# Recognition of a NifU N-terminal domain by a helical minibinder

A site that mixes hydrocarbon with charge poses two problems at once: a binder must cover the nonpolar surface while replacing the water it strips from polar groups. The NIF system FeS cluster assembly NifU N-terminal domain-containing protein from Candidatus Shapirobacteria presented such a site, spread across helices and loops.

Target sequence: MDDIYKEIILEHYQNPNHRGKIEAERNVGNANKRSSNVSLRSKVYVAGEVNMTCGDSLKIFAKIINDKIVDAKFEGGGCAISMAAVDMLLDKVIGMKLSDVKKMSGAEIEKMMGVELTPSRKKCAYLGLEVLKKL

Starting minibinder, 72 residues: QEDFTKTEMELAALMIILDAQRDGIRLGELDDAELERVARRYAPYFAGFPLDDTPVAREFLEIFRRAVRERQ

Here is the predicted structure of the unmutated complex.
Amino acid sequence: MDDIYKEIILEHYQNPNHRGKIEAERNVGNANKRSSNVSLRSKVYVAGEVNMTCGDSLKIFAKIINDKIVDAKFEGGGCAISMAAVDMLLDKVIGMKLSDVKKMSGAEIEKMMGVELTPSRKKCAYLGLEVLKKL
Amino acid sequence: QEDFTKTEMELAALMIILDAQRDGIRLGELDDAELERVARRYAPYFAGFPLDDTPVAREFLEIFRRAVRERQ
């Protein structure tokens, strides 16, 4: 029973769906003198935790349109549980409103992981949600 | 010190195996002392996982060695 959750975690660790970055569009003041209202939208938000207290680094890039996360990527290194968990989390949150994601709790991360974790590994598993809440 | 569940130790062992194999280490050719060195090299990937001379570390090393042998 727990073996299927372990295999899911390992798959997200070995073959992440969302590792990478999304290039943020700069305000585009292109050569045309047309209204720049459309070109002023920044659709990509970035947040991260860069302190390596436990050797972890995580940065999340989120493309957000009308409060909806339409794409997301992460870069990072350190705790393997953190890396697998953030990839699983990004699978879950794409299509959600950022305002709803900010209401998520650690309990939802634990349910997603599907295996019993000690408090220290729960902290690793929560890292992606903490970064998303900073967006 | 920190507790680790058996599931966490099993996950850590498998993740170390994957990382070591990606780095070109032929785990099946290593003796137990060499495997312990591999485990210590890769253990920091698992936040706060100490490989001191503790019951938890000895249990983890047994789990790790068994996981390596079973994947051969």
């Amino acid at each position: 029973m727990d073996d299927i959750y372990k295999e899911i975690i390992l798959e997200h660790y070995q073959n992440p769906n969302h590792r990478g970055k999304i290039e943020a569009e700069r305000n585009v003041g292109n050569a045309n003198k047309r209204s720049s209202n459309v070109s002023l939208r920044s659709k990509v938000y970035v947040a991260g935790e860069v302190n390596m207290t436990c050797g972890d680094s995580l940065k999340i890039f989120a493309k957000i349109i009308n409060d909806k996360i339409v794409d997301a990527k992460f870069e990072g290194g350190g705790c393997a549980i953190s890396m697998a968990a953030v990839d699983m989390l990004l699978d879950k949150v794409i299509g959600m409103k950022l305002s709803d994601v900010k209401k998520m709790s650690g309990a939802e991360i634990e349910k997603m992981m599907g295996v019993e974790l000690t408090p220290s590994r729960k902290k690793c598993a929560y890292l992606g949600l903490e970064v998303l809440k900073k967006l | 010190q920190e507790d680790f569940t058996k599931t966490e130790m099993e996950l850590a062992a498998l993740m170390i195996i994957l990382d070591a194999q990606r780095d070109g280490i032929r785990l099946g050719e290593l003796d137990d002392a060499e495997l312990e060195r591999v485990a210590r090299r890769y253990a920091p990937y698992f936040a706060g996982f100490p490989l001191d001379d503790t019951p938890v570390a000895r249990e983890f090393l047994e789990i790790f060695r068994r996981a390596v042998r079973e994947r051969q």

All structures and outcomes described here were computed, not measured, with each design judged by its predicted interface.

In the starting model, the binder's first helix laid Leu11, Leu14 and Met15 against a surface around target Leu10. The binder's N-terminal residues approached target Arg121, and its second helix met target Cys79 and Ala80. Each design was made from, and compared with, the best one so far, called the parent.

## Glutamate 8 to tryptophan

The predicted verdict on glutamate 8 to tryptophan was a large loss. In the parent, this first-helix glutamate lay against target Leu117, hydrogen-bonded to the backbone and side chain of target Thr118, and formed a salt bridge with target Arg121. The mutant could not be placed reliably, probably because an indole cannot replace a carboxylate in that network.

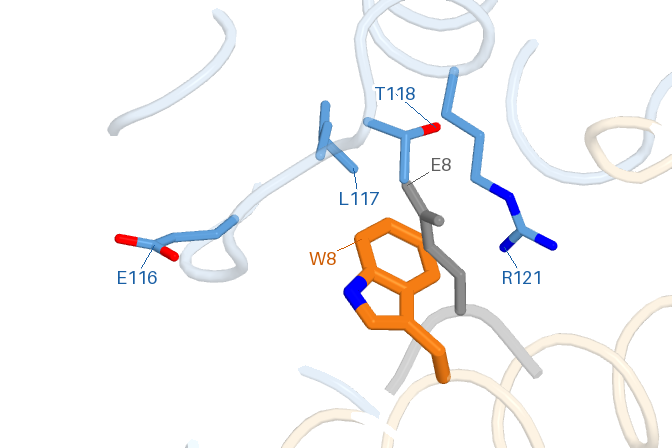
Glutamate 8 to tryptophan, with the old side chain in gray, the new one in orange, and target Glu116, Leu117, Thr118 and Arg121 in blue. In every panel, a dashed line is a polar contact in that particular model; the text follows the consensus of the predictions, so the two can differ.

## Leucine 18 to alanine and tyrosine 45 to arginine

Bearing leucine 18 to alanine and tyrosine 45 to arginine, the binder was predicted to bind more strongly, and it became the parent. Its Ala18, in the first helix, still touched target Gln14, and its Arg45, in the second, kept a main-chain hydrogen bond to target Ala80. Binder Thr5 lost its hold on target Glu116. These contacts did not explain the gain.

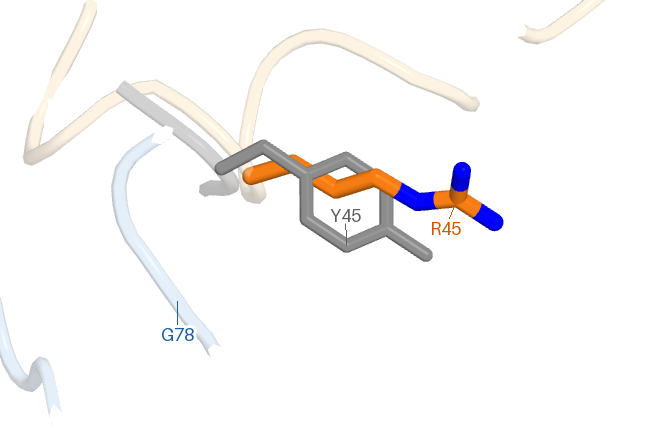
Tyrosine 45 to arginine, near target Gly78.

## Glutamate 8 to glutamine and phenylalanine 46 to glutamate

Against the target, glutamate 8 to glutamine with phenylalanine 46 to glutamate made for a far worse predicted binder. No dependable arrangement of the complex emerged. One mutation removed the charge facing target Arg121, and the other put a charge where a second-helix ring had covered target Ala80. Either could have been responsible.

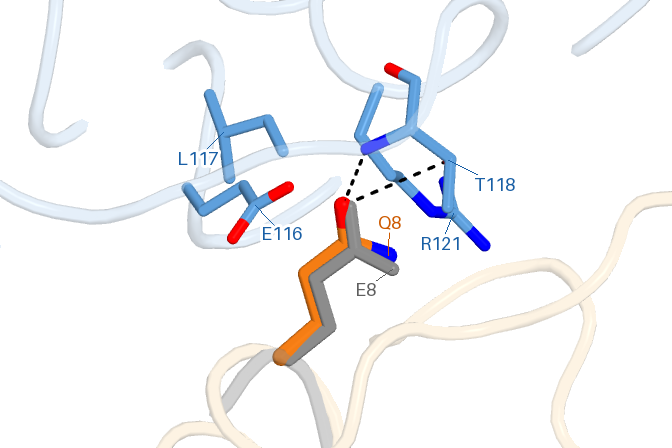
Glutamate 8 to glutamine, beside target Leu117, Thr118 and Arg121.

## Methionine 15 to phenylalanine

The modelled interface after methionine 15 to phenylalanine was plausibly more stable, and the mutation was kept. The parent's methionine had reached target Tyr13 and Ala80, whereas the ring also reached target Ile9, Leu10 and Ile81. Fuller coverage of this hydrophobic patch apparently outweighed the loss of the main-chain bond from binder Arg45 to target Ala80.

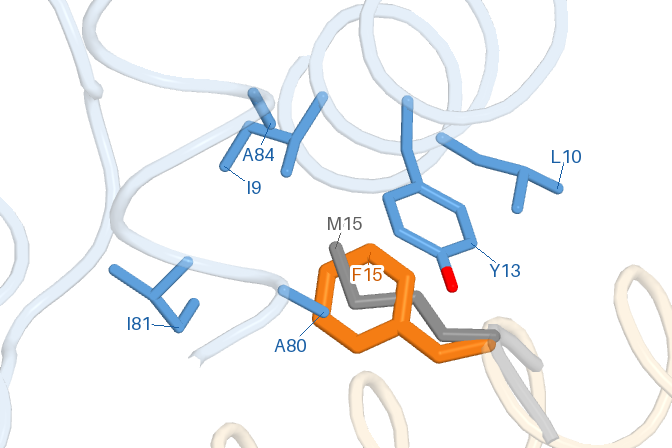
Methionine 15 to phenylalanine, among target Ile9, Leu10, Tyr13, Ala80 and Ile81.

## Alanine 47 to glycine

For alanine 47 to glycine, the computed verdict was neutral, and the parent stood. Both residues only grazed target Cys79 and Arg121 from the second helix, suggesting that the methyl group contributed little.

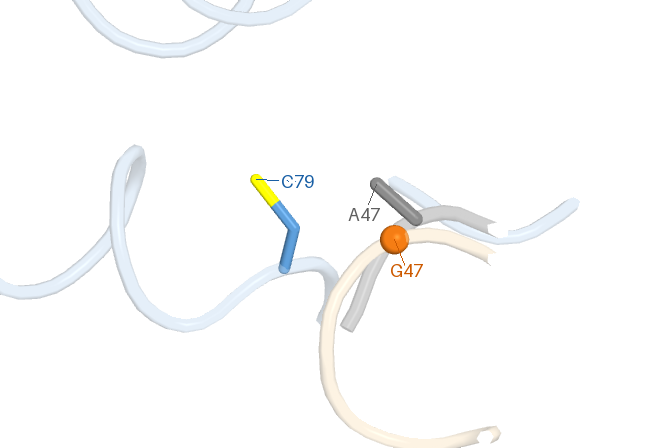
Alanine 47 to glycine, near target Cys79.

## Glutamate 10 to tryptophan and aspartate 19 to valine

With glutamate 10 to tryptophan and aspartate 19 to valine, the binder was expected to bind much less strongly. Both first-helix positions still touched their partners, but the salt bridge from position 10 to target Lys6 and the hydrogen bond from position 19 to target Tyr13 were gone. Nonpolar contact seemed a poor substitute, although the two costs could not be separated.

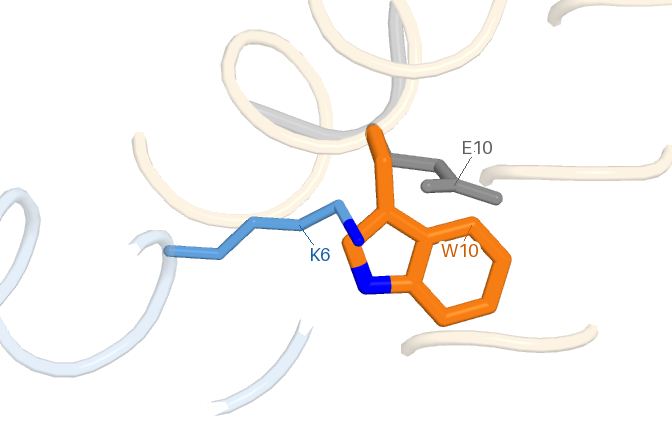
Glutamate 10 to tryptophan, beside target Lys6.

## Threonine 5 to histidine and alanine 18 to leucine

Threonine 5 to histidine with alanine 18 to leucine made for a far worse binder in the prediction. In the binder's N-terminal loop, histidine settled against target Glu116, Leu117 and Thr118, a stretch that threonine had only brushed. Leucine touched target Leu10 as well as Gln14. The added contacts did not account for the loss.

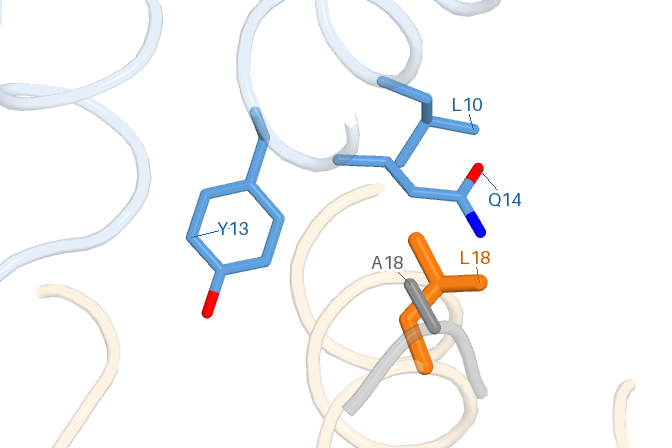
Alanine 18 to leucine, facing target Leu10, Tyr13 and Gln14.

## Phenylalanine 15 to methionine and glutamate 62 to alanine

After phenylalanine 15 to methionine and glutamate 62 to alanine, the computed interface was plausibly less stable. Methionine gave up target Ile9, Leu10 and Ile81, although binder Arg45 regained its bond to target Ala80. Position 62, in the third helix, had no lasting contact with the target either way, so removal of the ring was the likelier cause.

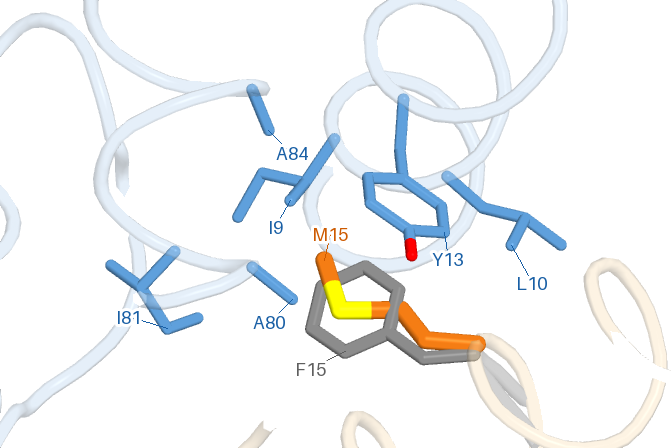
Phenylalanine 15 to methionine, among target Ile9, Leu10, Tyr13, Ala80 and Ile81.

## Aspartate 3 to leucine and phenylalanine 15 to tyrosine

The predicted verdict on aspartate 3 to leucine with phenylalanine 15 to tyrosine was a large loss, with no trustworthy placement of the binder. The parent's Asp3, in the N-terminal loop, had hydrogen-bonded through its backbone to target Arg121. Leucine may have disturbed that loop, or tyrosine may have buried a hydroxyl without a partner in the hydrophobic patch.

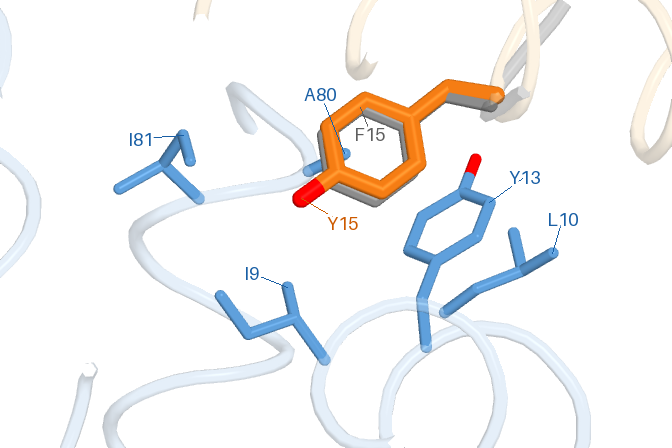
Phenylalanine 15 to tyrosine, with target Ile9, Leu10, Tyr13, Ala80 and Ile81.

## Alanine 18 to leucine

Bearing alanine 18 to leucine alone, the binder was predicted to bind less strongly. Leucine again added contact with target Leu10, but the salt bridge between binder Arg71, in the third helix, and target Glu7 disappeared. The larger side chain may have shifted how the binder sat. This reversal suggested that alanine had contributed to the earlier gain made alongside binder Arg45.

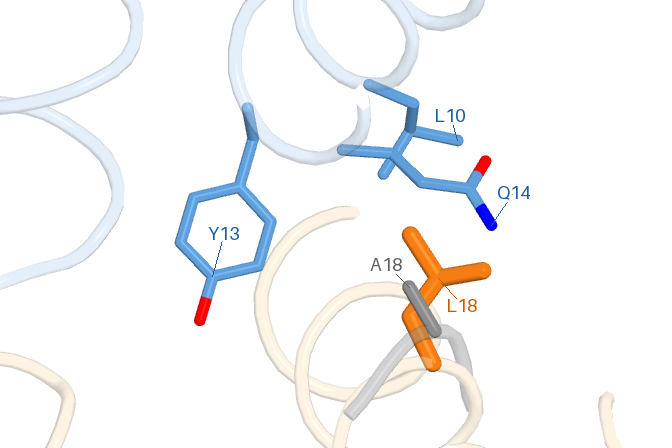
Alanine 18 to leucine, beside target Leu10, Tyr13 and Gln14.

## Glutamate 2 to aspartate and glutamate 8 to tryptophan

Against the target, glutamate 2 to aspartate with glutamate 8 to tryptophan made for a much poorer predicted binder. The shorter acid in the N-terminal loop lost a hydrogen bond to target Ser120 and a salt bridge to target Arg121. Tryptophan leaned on target Ile81 and Arg121 but made none of glutamate's polar bonds. The target's arginine thus lost both acidic partners, a probable source of the penalty.

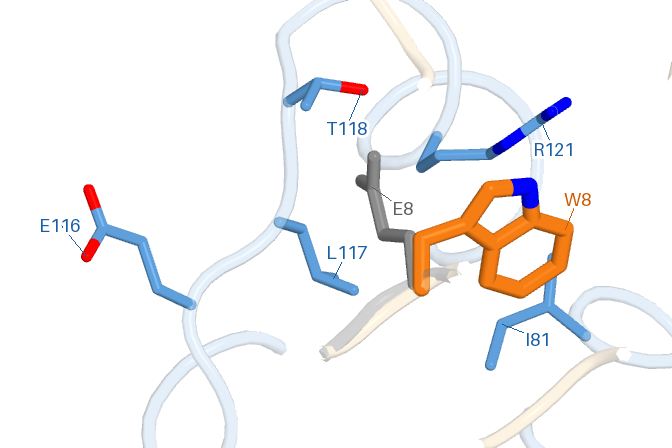
Glutamate 8 to tryptophan, with target Ile81, Leu117, Thr118 and Arg121.

## Aspartate 19 to phenylalanine and arginine 45 to phenylalanine

The modelled interface after aspartate 19 to phenylalanine and arginine 45 to phenylalanine was plausibly far less stable. Binder Phe19 touched target Tyr13 without aspartate's hydrogen bond, while position 45 remained out of steady contact. Target Ile81 now met binder Phe46 instead of Phe15. Both the missing bond and the rearranged packing could have mattered.

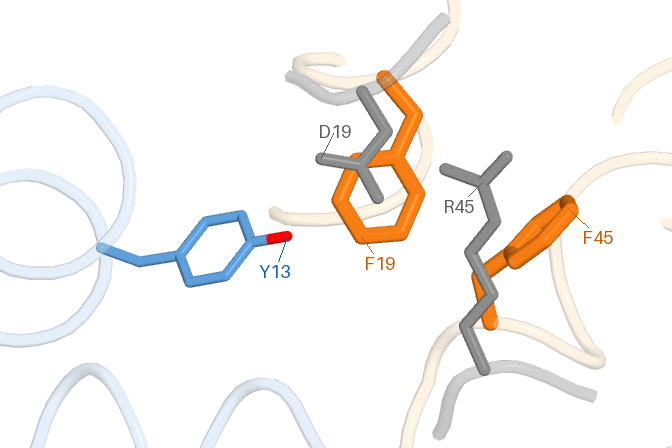
Aspartate 19 to phenylalanine and arginine 45 to phenylalanine, with target Tyr13.

## Glutamate 8 to proline and arginine 71 to isoleucine

For glutamate 8 to proline with arginine 71 to isoleucine, the computed verdict was a large loss. The binder found no convincing position on the target. The mutations removed the charges that had paired with target Arg121 and Glu7, and proline, which lacks an amide hydrogen, may also have distorted the first helix.

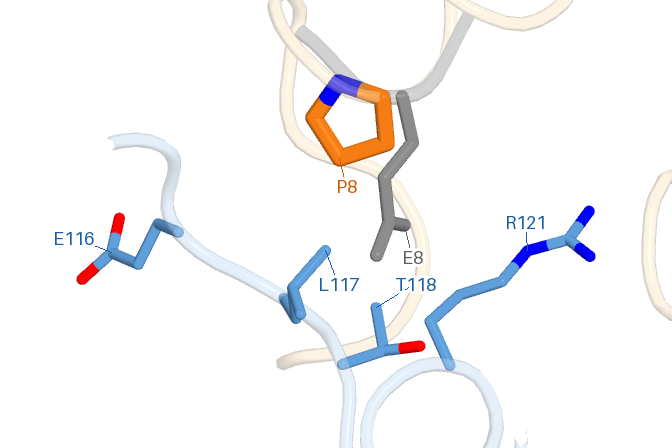
Glutamate 8 to proline, near target Leu117, Thr118 and Arg121.

## Threonine 5 to lysine and alanine 18 to valine

Carrying threonine 5 to lysine and alanine 18 to valine, the binder was expected to bind less strongly. Lysine lay along the target loop that threonine had skimmed and formed a salt bridge with target Glu116. Valine extended contact from target Gln14 to Leu10 and Tyr13. The new contacts left the decline unexplained, though valine's bulk and low helix propensity were possible costs.

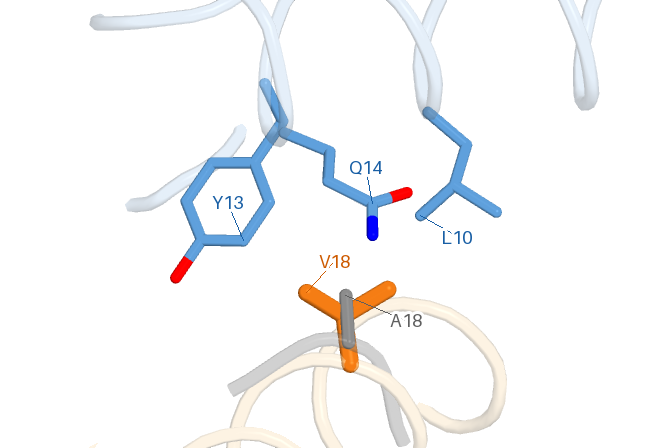
Alanine 18 to valine, facing target Leu10, Tyr13 and Gln14.

## Phenylalanine 46 to valine and phenylalanine 49 to methionine

Phenylalanine 46 to valine with phenylalanine 49 to methionine made for a better predicted binder, and both were carried forward. Where binder Phe46 had rested against target Ala80, valine formed a backbone-to-backbone hydrogen bond with it, perhaps because a smaller side chain let the main chains approach. Binder position 49, in a loop, made no persistent contact before or after, but an indirect contribution remained possible.

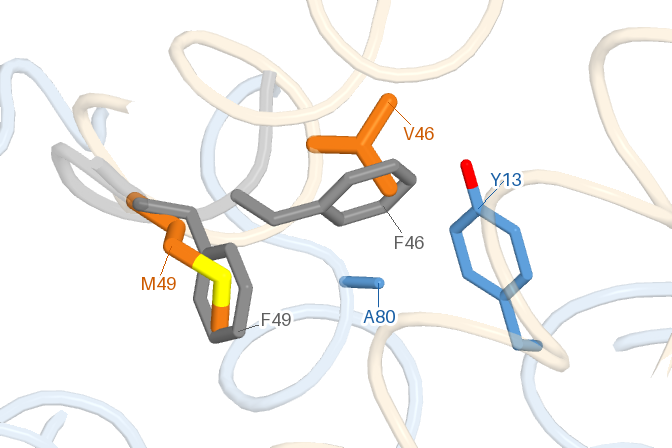
Phenylalanine 46 to valine and phenylalanine 49 to methionine, with target Tyr13 and Ala80.

## Threonine 7 to aspartate and glutamate 62 to proline

After threonine 7 to aspartate and glutamate 62 to proline, the predicted interface was plausibly more stable, and this design became the parent. Early in the first helix, aspartate kept threonine's contacts with target Lys6 and Val115, adding a salt bridge to that lysine and a hydrogen bond to the backbone of target Glu116. Binder Thr5 also engaged target Glu116 and Leu117. These gains seemed to outweigh the nearby like charge of target Asp3. Binder Pro62 had no steady contact, and its share was unresolved.

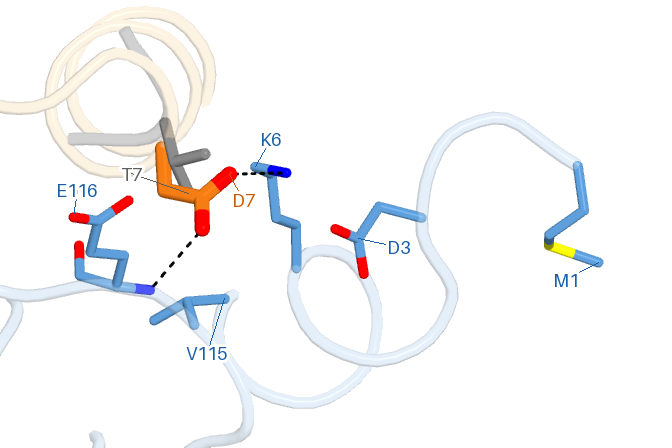
Threonine 7 to aspartate, among target Asp3, Lys6, Val115 and Glu116.

## Glutamate 8 to glutamine and phenylalanine 15 to valine

The predicted verdict on glutamate 8 to glutamine with phenylalanine 15 to valine was a loss. Glutamine preserved the hydrogen bonds to target Thr118 but not the salt bridge to target Arg121, which also lost contact with binder Asp3 and Phe4. Valine reached only target Tyr13 and Ala80. Lost charge pairing and thinner packing may both have contributed.

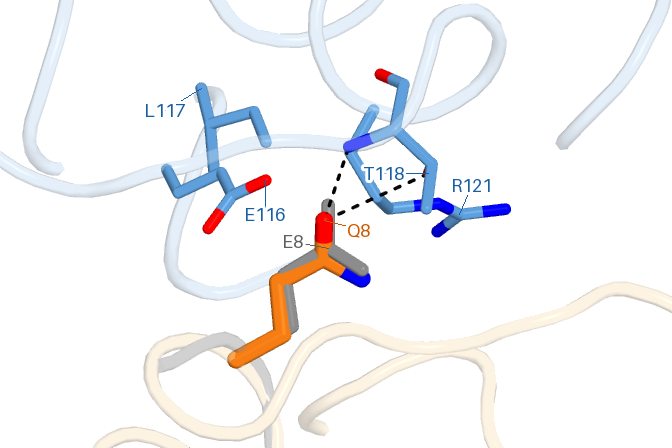
Glutamate 8 to glutamine, with target Glu116, Leu117, Thr118 and Arg121.

## Aspartate 7 to tyrosine and arginine 71 to lysine

Bearing aspartate 7 to tyrosine and arginine 71 to lysine, the binder was predicted to bind less strongly. Tyrosine touched target Asp2, Lys6 and Val115 but gave up aspartate's polar bonds, and binder Thr5 withdrew from the target loop. Binder Lys71, although still positive, did not maintain the salt bridge to target Glu7, possibly owing to its shorter reach.

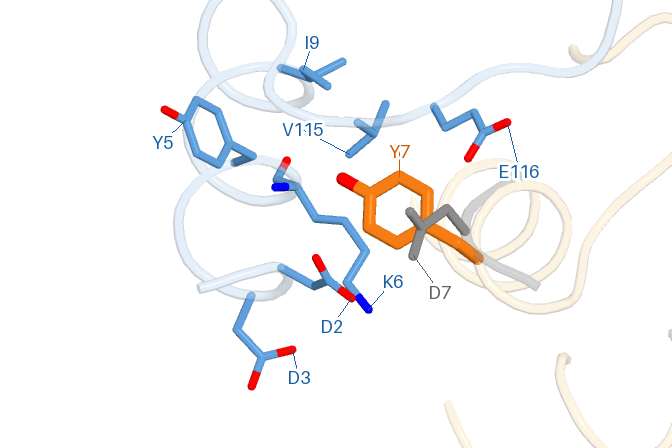
Aspartate 7 to tyrosine, among target Asp2, Lys6, Val115 and Glu116.

## The final design

The best design was the one that introduced threonine 7 to aspartate and glutamate 62 to proline. It inherited methionine 15 to phenylalanine, leucine 18 to alanine, tyrosine 45 to arginine, phenylalanine 46 to valine and phenylalanine 49 to methionine. It was predicted to be far better than the starting binder, and its interface was modelled with confidence.

Final sequence: QEDFTKDEMELAALFIIADAQRDGIRLGELDDAELERVARRYAPRVAGMPLDDTPVAREFLPIFRRAVRERQ

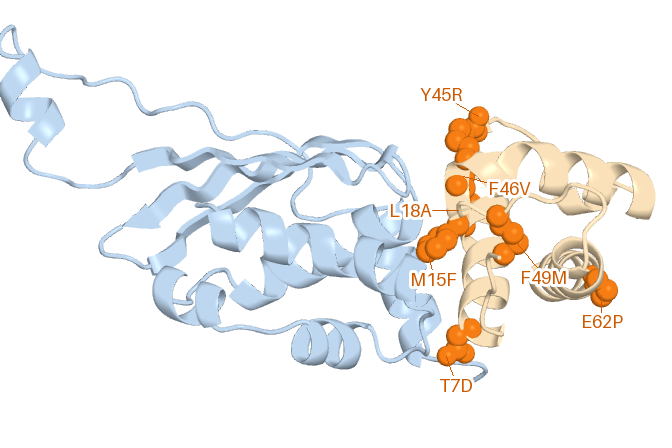
The final complex, with the target in pale blue, the binder in pale orange, and side chains that differ from the start as orange spheres.

## What the target asked of a binder

The predictions favored a first helix with a nonpolar center and acidic flanks. Binder Phe15, alongside Leu11 and Leu14, covered the target's hydrophobic patch. Binder Glu8 joined target Thr118 and Arg121, and every design that replaced it fared worse. Binder Asp7 and Glu10 paired with target Lys6, while binder Asp19 hydrogen-bonded to target Tyr13. Around this core, the favored binder had a small Ala18, a Val46 whose backbone met target Ala80, and an Arg71 opposite target Glu7.

The predictions disfavored designs that traded these acids for neutral side chains, enlarged position 18, or put methionine, valine or tyrosine at position 15, although much of that evidence came from paired mutations. Added bulk was favored on the hydrophobic patch, while at its polar margins the better designs kept their charge pairs and hydrogen bonds.